The starting design was a 67-residue minibinder that laid two helices against a HEPN domain-containing protein from Desulfonatronum. All structures and binding effects described here were computed, not measured.

Target sequence: MILPRLTPKESWMEFIAEGRQFHKTALGGINRPEVFTPEILYNLFAMAMEKYIMGLLMFRKNLPDNHTFQDLVDGLRRMEAQAGEALVASLDEELAGELQALDAFQEICSVEGYARRAPNEEEILKMSRTCTKLREYVEAGLPRESATCAT

Starting binder: MIRRILRALSRYFLRAAETGEPDPALVFRDPETGSVVIEAETAEESVREARKLYRRLWRIFIEEEFR

Predicted complex (target, then binder):
């Protein structure tokens, strides 16, 4: 007998769930600098934000051209243009700029080795706020908030 | 297949970050095969190398999933 197969989560659901896990780990790590160095925190936040954006883009079938935050923001802009009047929350210009600025640290993780510099404490705290703003924007664009708003 | 590998890399990443210890699970050197996957001496190295590999494989996954 074949058991009823639990529907595997769609790839976008898995990306969103993993994004939340990376985000939670980063938030918990802010208060543990002996373990979570700035480079580790940056990579945790960056992974969280990358997974959030990709989860939304997968759901909307708008693949980015590449992995930079510039490319990811371009993907969100194309998604918004194609969605037209079905558009959920619009991508805030300040948030878009904050995401694109993260690419300065991503060159750090290139094939060629070490980060050019790690973010300082203030830059990490700003990333934390950026990550929260992004999560809210992304979650507003996913079915849970649009399909089941009846309470 | 690629989805399972990406999931394993995410777990490797999170484990190295949370423990603050390098995870040498993918570190390998064999004179007969010549294989070297990841050499990591710090948690930062583990995280960095895992993200690099994740991002490479992730593009392949996306292209195959959304053809």
């Amino acid at each position: 007998m074949i058991l009823p197969r639990l529907t595997p989560k769609e790839s976008w659901m898995e990306f969103i769930a993993e994004g939340r896990q990376f985000h939670k780990t980063a938030l918990g790590g802010i208060n543990r600098p002996e373990v979570f160095t700035p480079e580790i925190l940056y990579n945790l936040f960056a992974m969280a934000m990358e997974k959030y954006i990709m989860g939304l883009l997968m759901f909307r079938k708008n693949l980015p051209d590449n992995h930079t935050f510039q490319d990811l923001v371009d993907g969100l802009r194309r998604m918004e243009a194609q969605a037209g009047e079905a558009l959920v929350a619009s991508l805030d210009e300040e948030l878009a700029g904050e995401l694109q600025a993260l690419d300065a640290f991503q060159e750090i993780c290139s094939v060629e080795g070490y980060a050019r510099r790690a973010p300082n404490e203030e830059e990490i705290l700003k990333m934390s706020r950026t990550c929260t703003k992004l999560r809210e924007y992304v979650e507003a664009g996913l079915p849970r908030e649009s399909a089941t708003c009846a309470t | 297949m690629i989805r399972r590998i990406l999931r394993a890399l995410s777990r490797y990443f999170l484990r190295a970050a949370e423990t603050g210890e390098p995870d040498p699970a993918l570190v390998f050197r064999d004179p007969e095969t010549g294989s070297v996957v990841i050499e990591a001496e710090t948690a930062e190295e583990s995280v960095r190398e895992a993200r690099k590999l994740y991002r490479r494989l992730w593009r392949i996954f996306i292209e195959e999933e959304f053809r």

On binder helix 1, Arg3 and Arg7 paired with target Glu14, while Phe13 and Leu14 flanked target Phe22. Binder helix 2 ran from a polar patch around target Thr37, Glu39 and Asn43, past Glu50 and His67, to a hydrophobic surface formed by Phe15, Met54, Met58 and Leu63.

## Round 1: R55L

R55L, within the binding region of helix 2, was predicted to favor binding. The arginine had made a salt bridge with target Glu50 and hydrogen bonds to His67. Leucine only rested against His67, while binder Phe61 gained contact with target Met58. Those polar bonds were evidently dispensable, perhaps because they barely repaid the cost of shedding water. The variant became the parent.

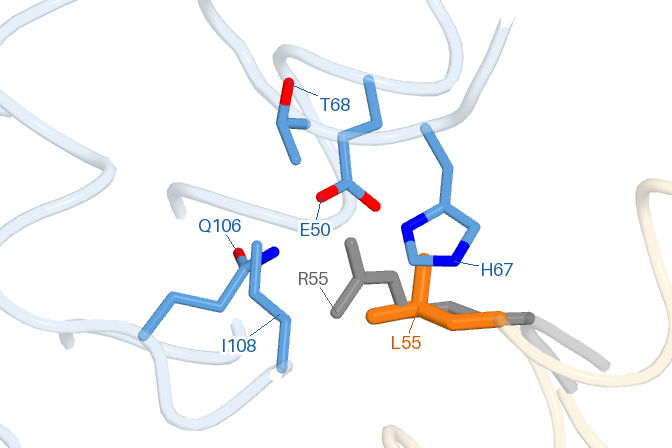
R55L near target Glu50 and His67, with the old side chain gray, the new one orange and target residues blue. Throughout, dashed lines are the polar contacts of just the one model drawn; only those that persist from model to model count as bonds in the text.

## Round 2: R3V/E65Q

Swapped into the parent, R3V/E65Q impaired predicted binding. Binder Arg3 had hydrogen-bonded to target Ser11, which binder Glu65 grazed, and neither replacement kept a steady contact. Losing the arginine's reach was a plausible cause, though the edits were not separated.

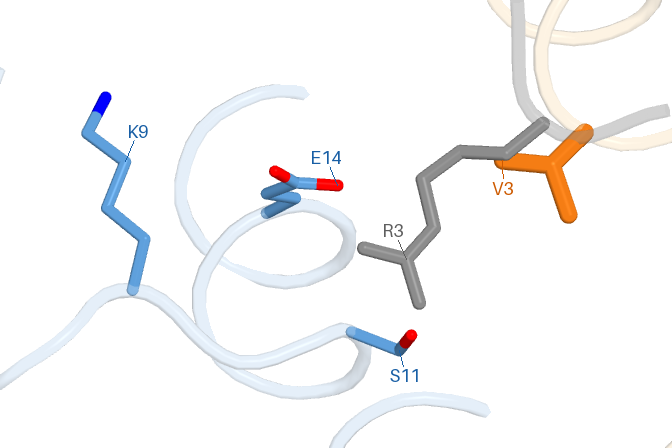
R3V near target Lys9, Ser11 and Glu14.

## Round 3: V47L/L55Y

V47L/L55Y weakened binding in the model. Binder position 47 shifted its contact from target Asn43 to Ile40, and the tyrosine added a hydrogen bond to target Glu50 while still touching His67. Either larger side chain may have fitted less well, despite the extra bond.

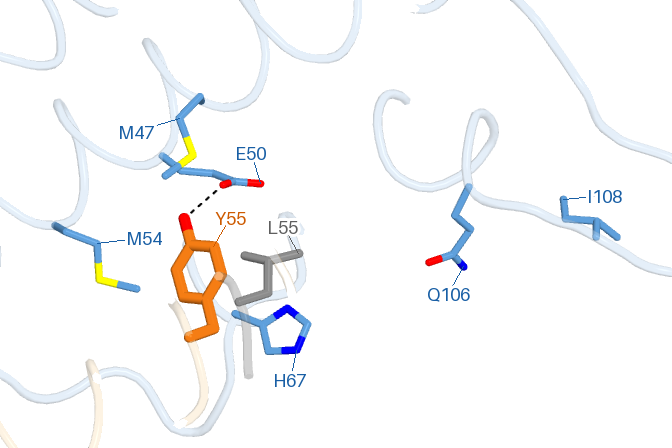
L55Y near target Glu50 and His67.

## Round 4: R51H

With R51H, the binder was expected to grip the target about as well as before. Histidine kept the hydrogen bond to target Asn43 but gave up arginine's salt bridge with Glu50 and contact with Met47, and the binder adopted a different pose. The parent was kept.

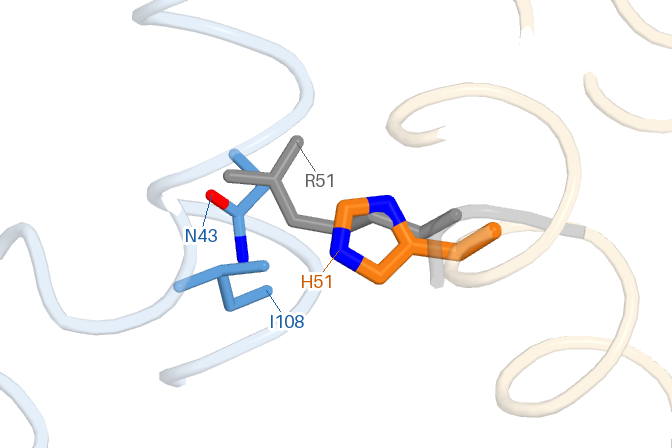
R51H near target Asn43 and Ile108, with the old binder laid onto the new pose.

## Round 5: E44D

E44D was predicted to leave the binder far less able to bind. Like the glutamate, aspartate hydrogen-bonded to target Thr37 and touched Ile40, but it also lay against Glu39. The shorter side chain may have held its negative charge more awkwardly beside that target acid.

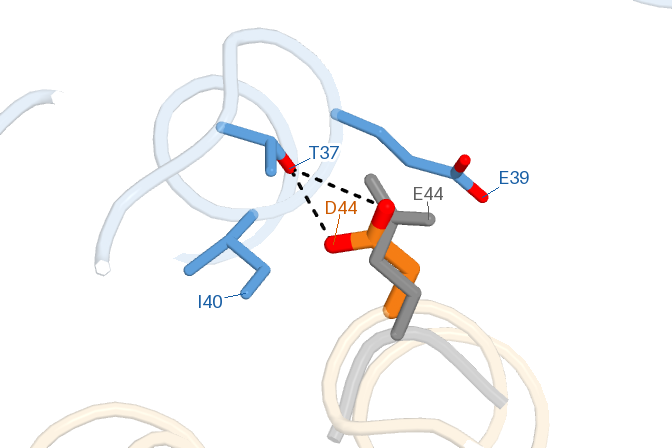
E44D near target Thr37, Glu39 and Ile40.

## Round 6: L55I/E65D

L55I/E65D strongly disfavored binding in the prediction. Isoleucine still met target His67, and binder position 65 lost only its faint touch on target Ser11, so the contacts did not explain the large drop. Both replacements suit helices less well than the originals, which may have mattered.

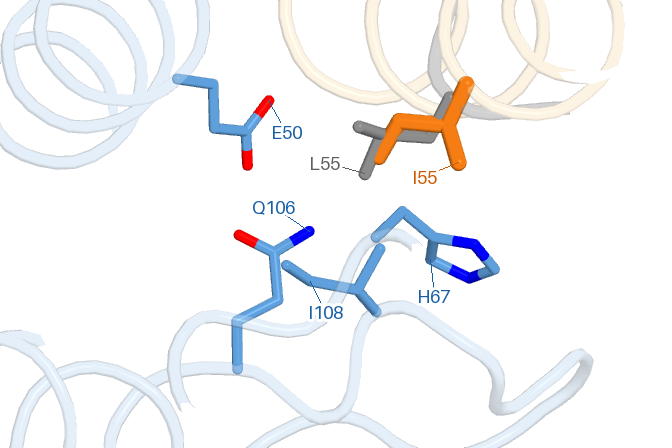
L55I near target Glu50 and His67.

## Round 7: F13M/R51H

Introduced into the parent, F13M/R51H boosted predicted binding. Methionine kept phenylalanine's contacts with target Phe22 and Met47 but released Asn43 and Leu44. Binder His51 now hydrogen-bonded to both target Asn43 and Glu50, and binder Ala17 reached target Phe36. Since R51H alone had been neutral, the flexible methionine probably helped, by itself or by letting the histidine settle. Both edits were carried forward.

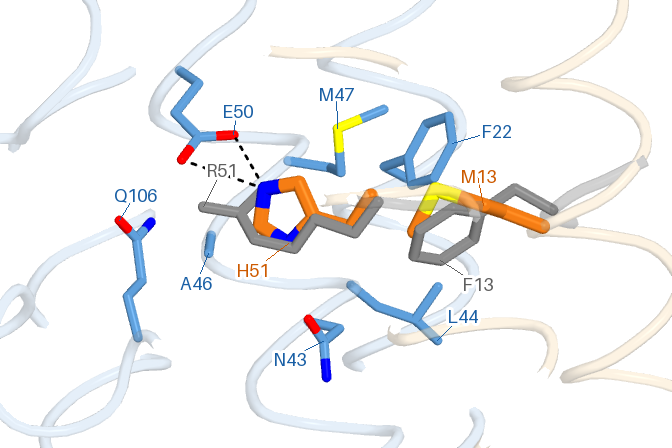
F13M and R51H near target Phe22, Asn43, Met47 and Glu50.

## Round 8: K52I

The computed effect of K52I was to weaken binding. The lysine had brushed target Glu107, whereas isoleucine brushed Tyr114 in a changed pose. A positive charge may suit that acidic neighbor, but such faint contacts offered little explanation.

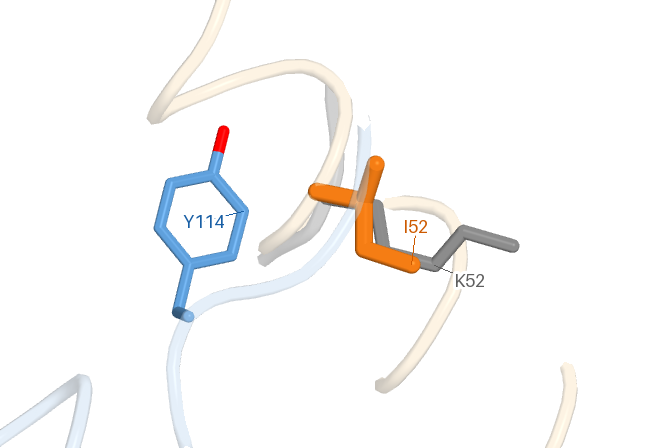
K52I near target Tyr114, with the old binder laid onto the new pose.

## Round 9: S10D/W58L

With S10D/W58L, the modelled binder gripped the target better. Aspartate turned serine's hydrogen bond with target Lys51 into a salt bridge, although it sat near the like charge of target Glu18. Leucine kept tryptophan's contacts with target Phe15 and Met54 and let go of Pro64 and His67, while binder Ile62 gained contact with Met54. The charge pair, the smaller hydrophobe or both could have helped. This became the parent.

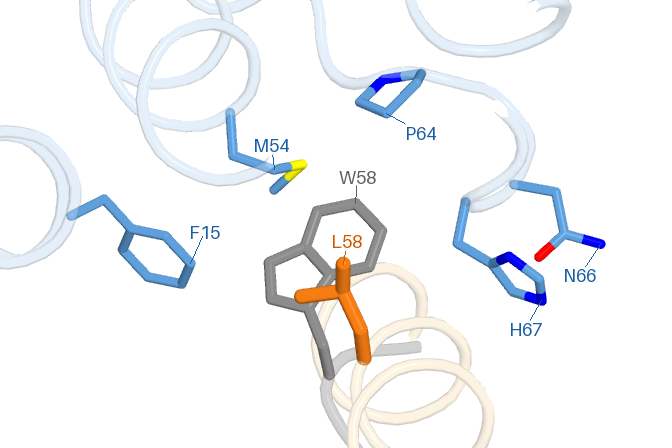
W58L near target Phe15, Met54, Pro64 and His67.

## Round 10: R29S/E44A

The R29S/E44A variant was predicted to be about as able to bind as the parent, which stayed in place. Binder position 29, on a strand, had no steady target contact either way. Alanine at 44 lost the hydrogen bond to target Thr37 but also removed the charge beside Glu39, and these effects may have cancelled.

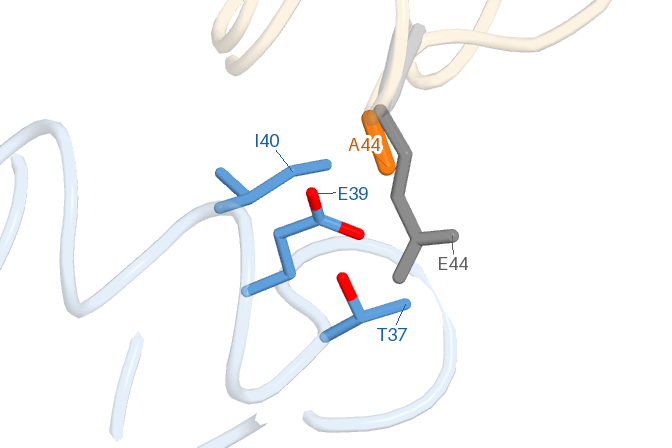
E44A near target Thr37, Glu39 and Ile40.

## Round 11: R7I/L14Q

R7I/L14Q, on the binding face of helix 1, heavily disfavored predicted binding. Binder Arg7 had paired with target Glu14, and binder Leu14 had nestled against target Gln21, Phe22 and Thr25. The variant could not be placed reliably on the target, so either loss might have been responsible.

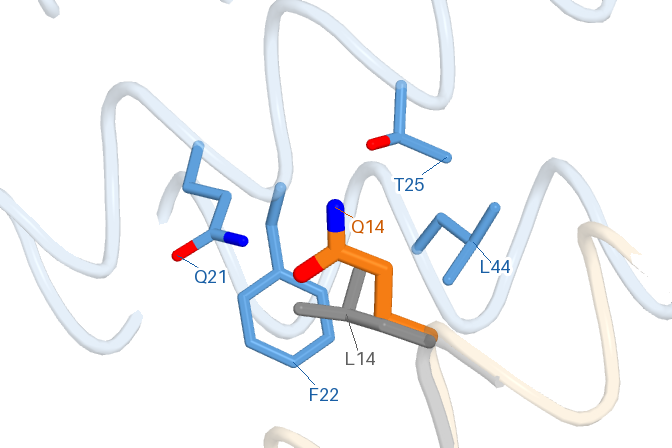
L14Q near target Gln21, Phe22 and Thr25, with the variant laid onto the earlier design's pose.

## Round 12: E44A

Swapped in alone, E44A did not appreciably alter predicted binding and was not kept. Of the glutamate's target partners, alanine touched only Ile40. The bond to Thr37 thus seemed expendable, suggesting that aspartate's earlier penalty came from a badly placed charge.

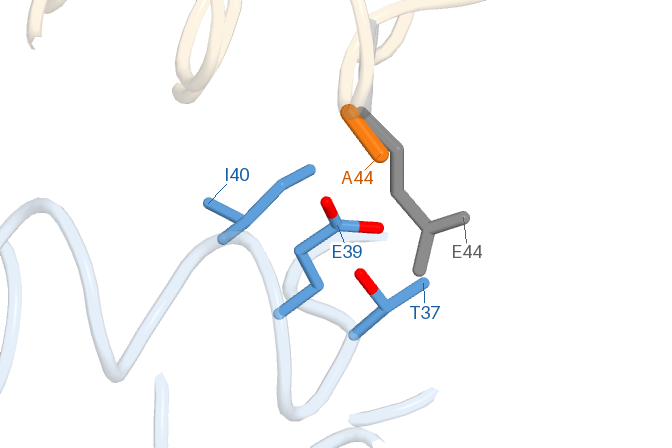
E44A near target Thr37, Glu39 and Ile40.

## Round 13: L14R

L14R sharply weakened computed binding. Leucine's fit against target Gln21, Phe22 and Thr25 gave way to a complex with no dependable pose. This single edit suggested that the site needed a hydrophobic side chain and could not accommodate a long, charged one.

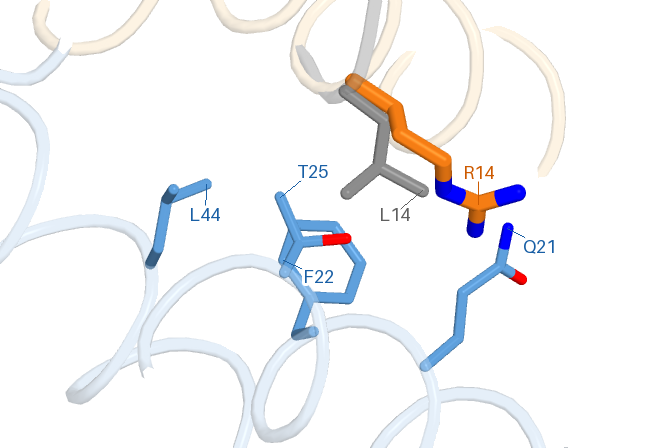
L14R near target Gln21, Phe22 and Thr25, with the variant laid onto the earlier design's pose.

## Round 14: H51R/L55R

With H51R/L55R, the predicted grip was about the same. Both restored arginines formed salt bridges with target Glu50, and binder Arg55 regained its hydrogen bonds to target His67. However, binder Phe61 lost target Met58 and binder Ile62 lost target Pro64. Polar gains may have been offset by looser packing farther along the helix. The parent was retained.

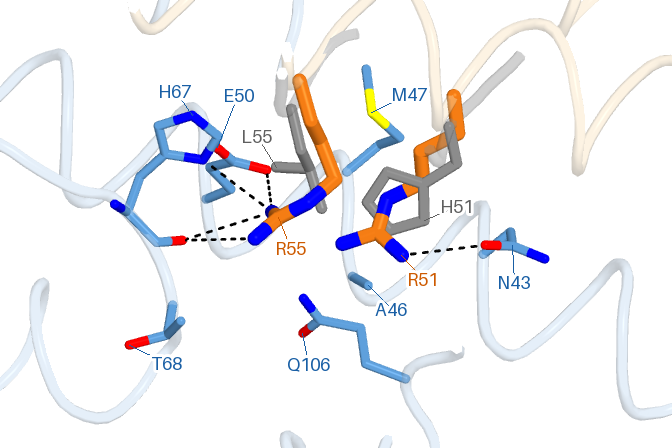
H51R and L55R near target Asn43, Glu50 and His67.

## Round 15: M13F/L14H

M13F/L14H was expected to leave the binder far less able to bind. Both original side chains had leaned on target Phe22, and the variant had no trustworthy placement. Phenylalanine at 13 had been tolerated earlier, so the polar histidine was the likelier cause, consistent with the other replacements of binder Leu14.

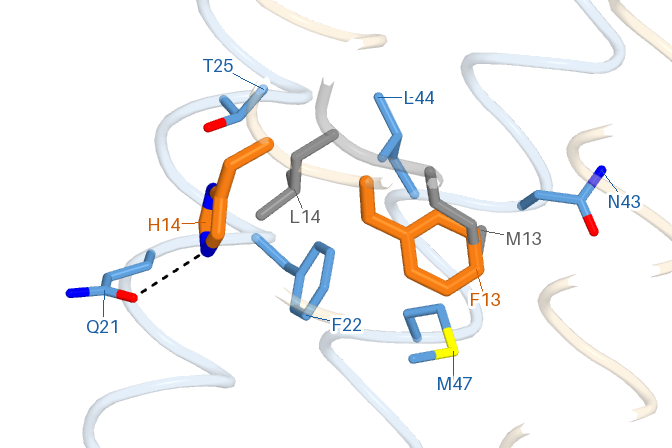
M13F and L14H near target Phe22, Thr25 and Met47, with the variant laid onto the earlier design's pose.

## Round 16: R15E

R15E had a neutral influence on predicted binding. Neither side chain at this helix 1 position held a steady target contact, which probably explained why reversing the charge mattered little, although some helix 2 contacts shifted. The edit was not carried forward.

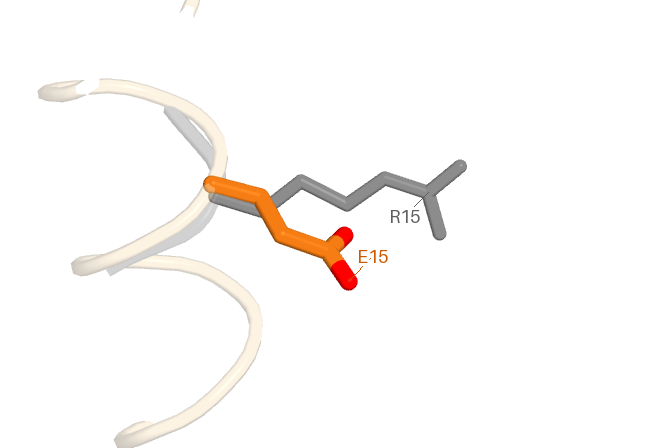
R15E, with no target residue close enough to be drawn.

## Round 17: F66S

Placed in the parent, F66S improved predicted binding. Phenylalanine had lain against target Leu63, which serine only skimmed. Binder Phe61 gained target Met54 and binder Ile62 gained target Asn66, while binder Leu14 lost target Gln21. Removing the ring may have let the end of helix 2 seat better. The edit was kept.

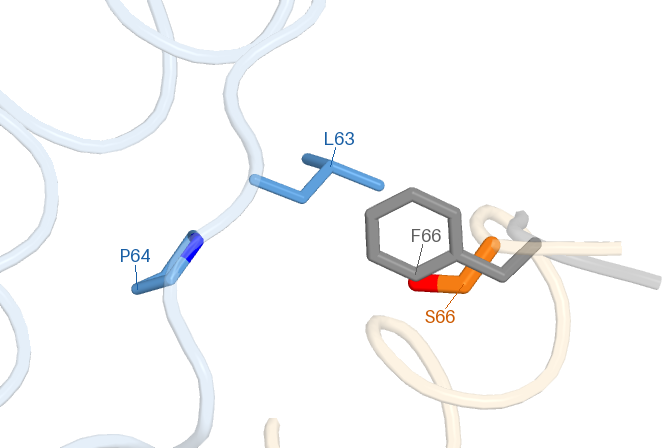
F66S near target Leu63 and Pro64.

## What the target wants

The best design carried S10D/F13M/R51H/R55L/W58L/F66S. It had a confidently modelled interface and was predicted to bind far better than the starting design.

Final binder: MIRRILRALDRYMLRAAETGEPDPALVFRDPETGSVVIEAETAEESVREAHKLYLRLLRIFIEEESR

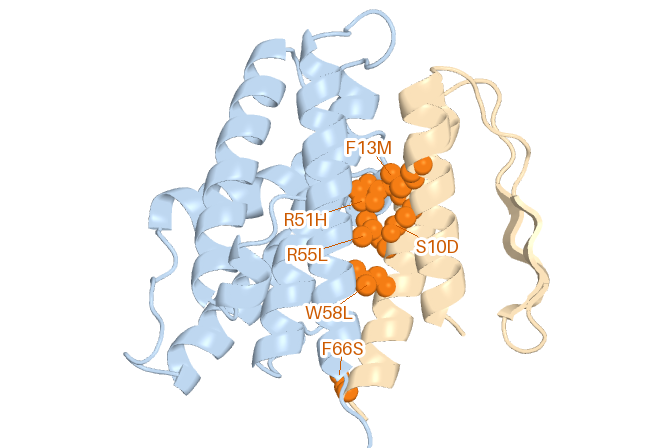
The final complex, with the target pale blue, the binder pale orange and side chains that differ from the start shown as orange spheres.

On binder helix 1, the predictions favored hydrophobic side chains around target Phe22, above all Leu14, with Met13 alongside. Around them, binder Arg3 and Arg7 paired with target Glu14, and binder Asp10 with target Lys51, though none of these charges was tested alone.

On helix 2, the favored design placed a hydrogen-bonding His51 between target Asn43 and Glu50, Leu55 against target His67, and Lys52 opposite target Glu107. Arginines at 51 and 55 together did about as well. Binder Leu58, Phe61 and Ile62 covered the hydrophobic patch around target Met54, and a small serine was preferred to phenylalanine at 66.

The predictions argued against polar or charged residues at binder position 14, aspartate at 44 and isoleucine at 52, and less certainly against tyrosine or isoleucine at 55. Extra polar bonds and larger side chains did not reliably improve modelled binding.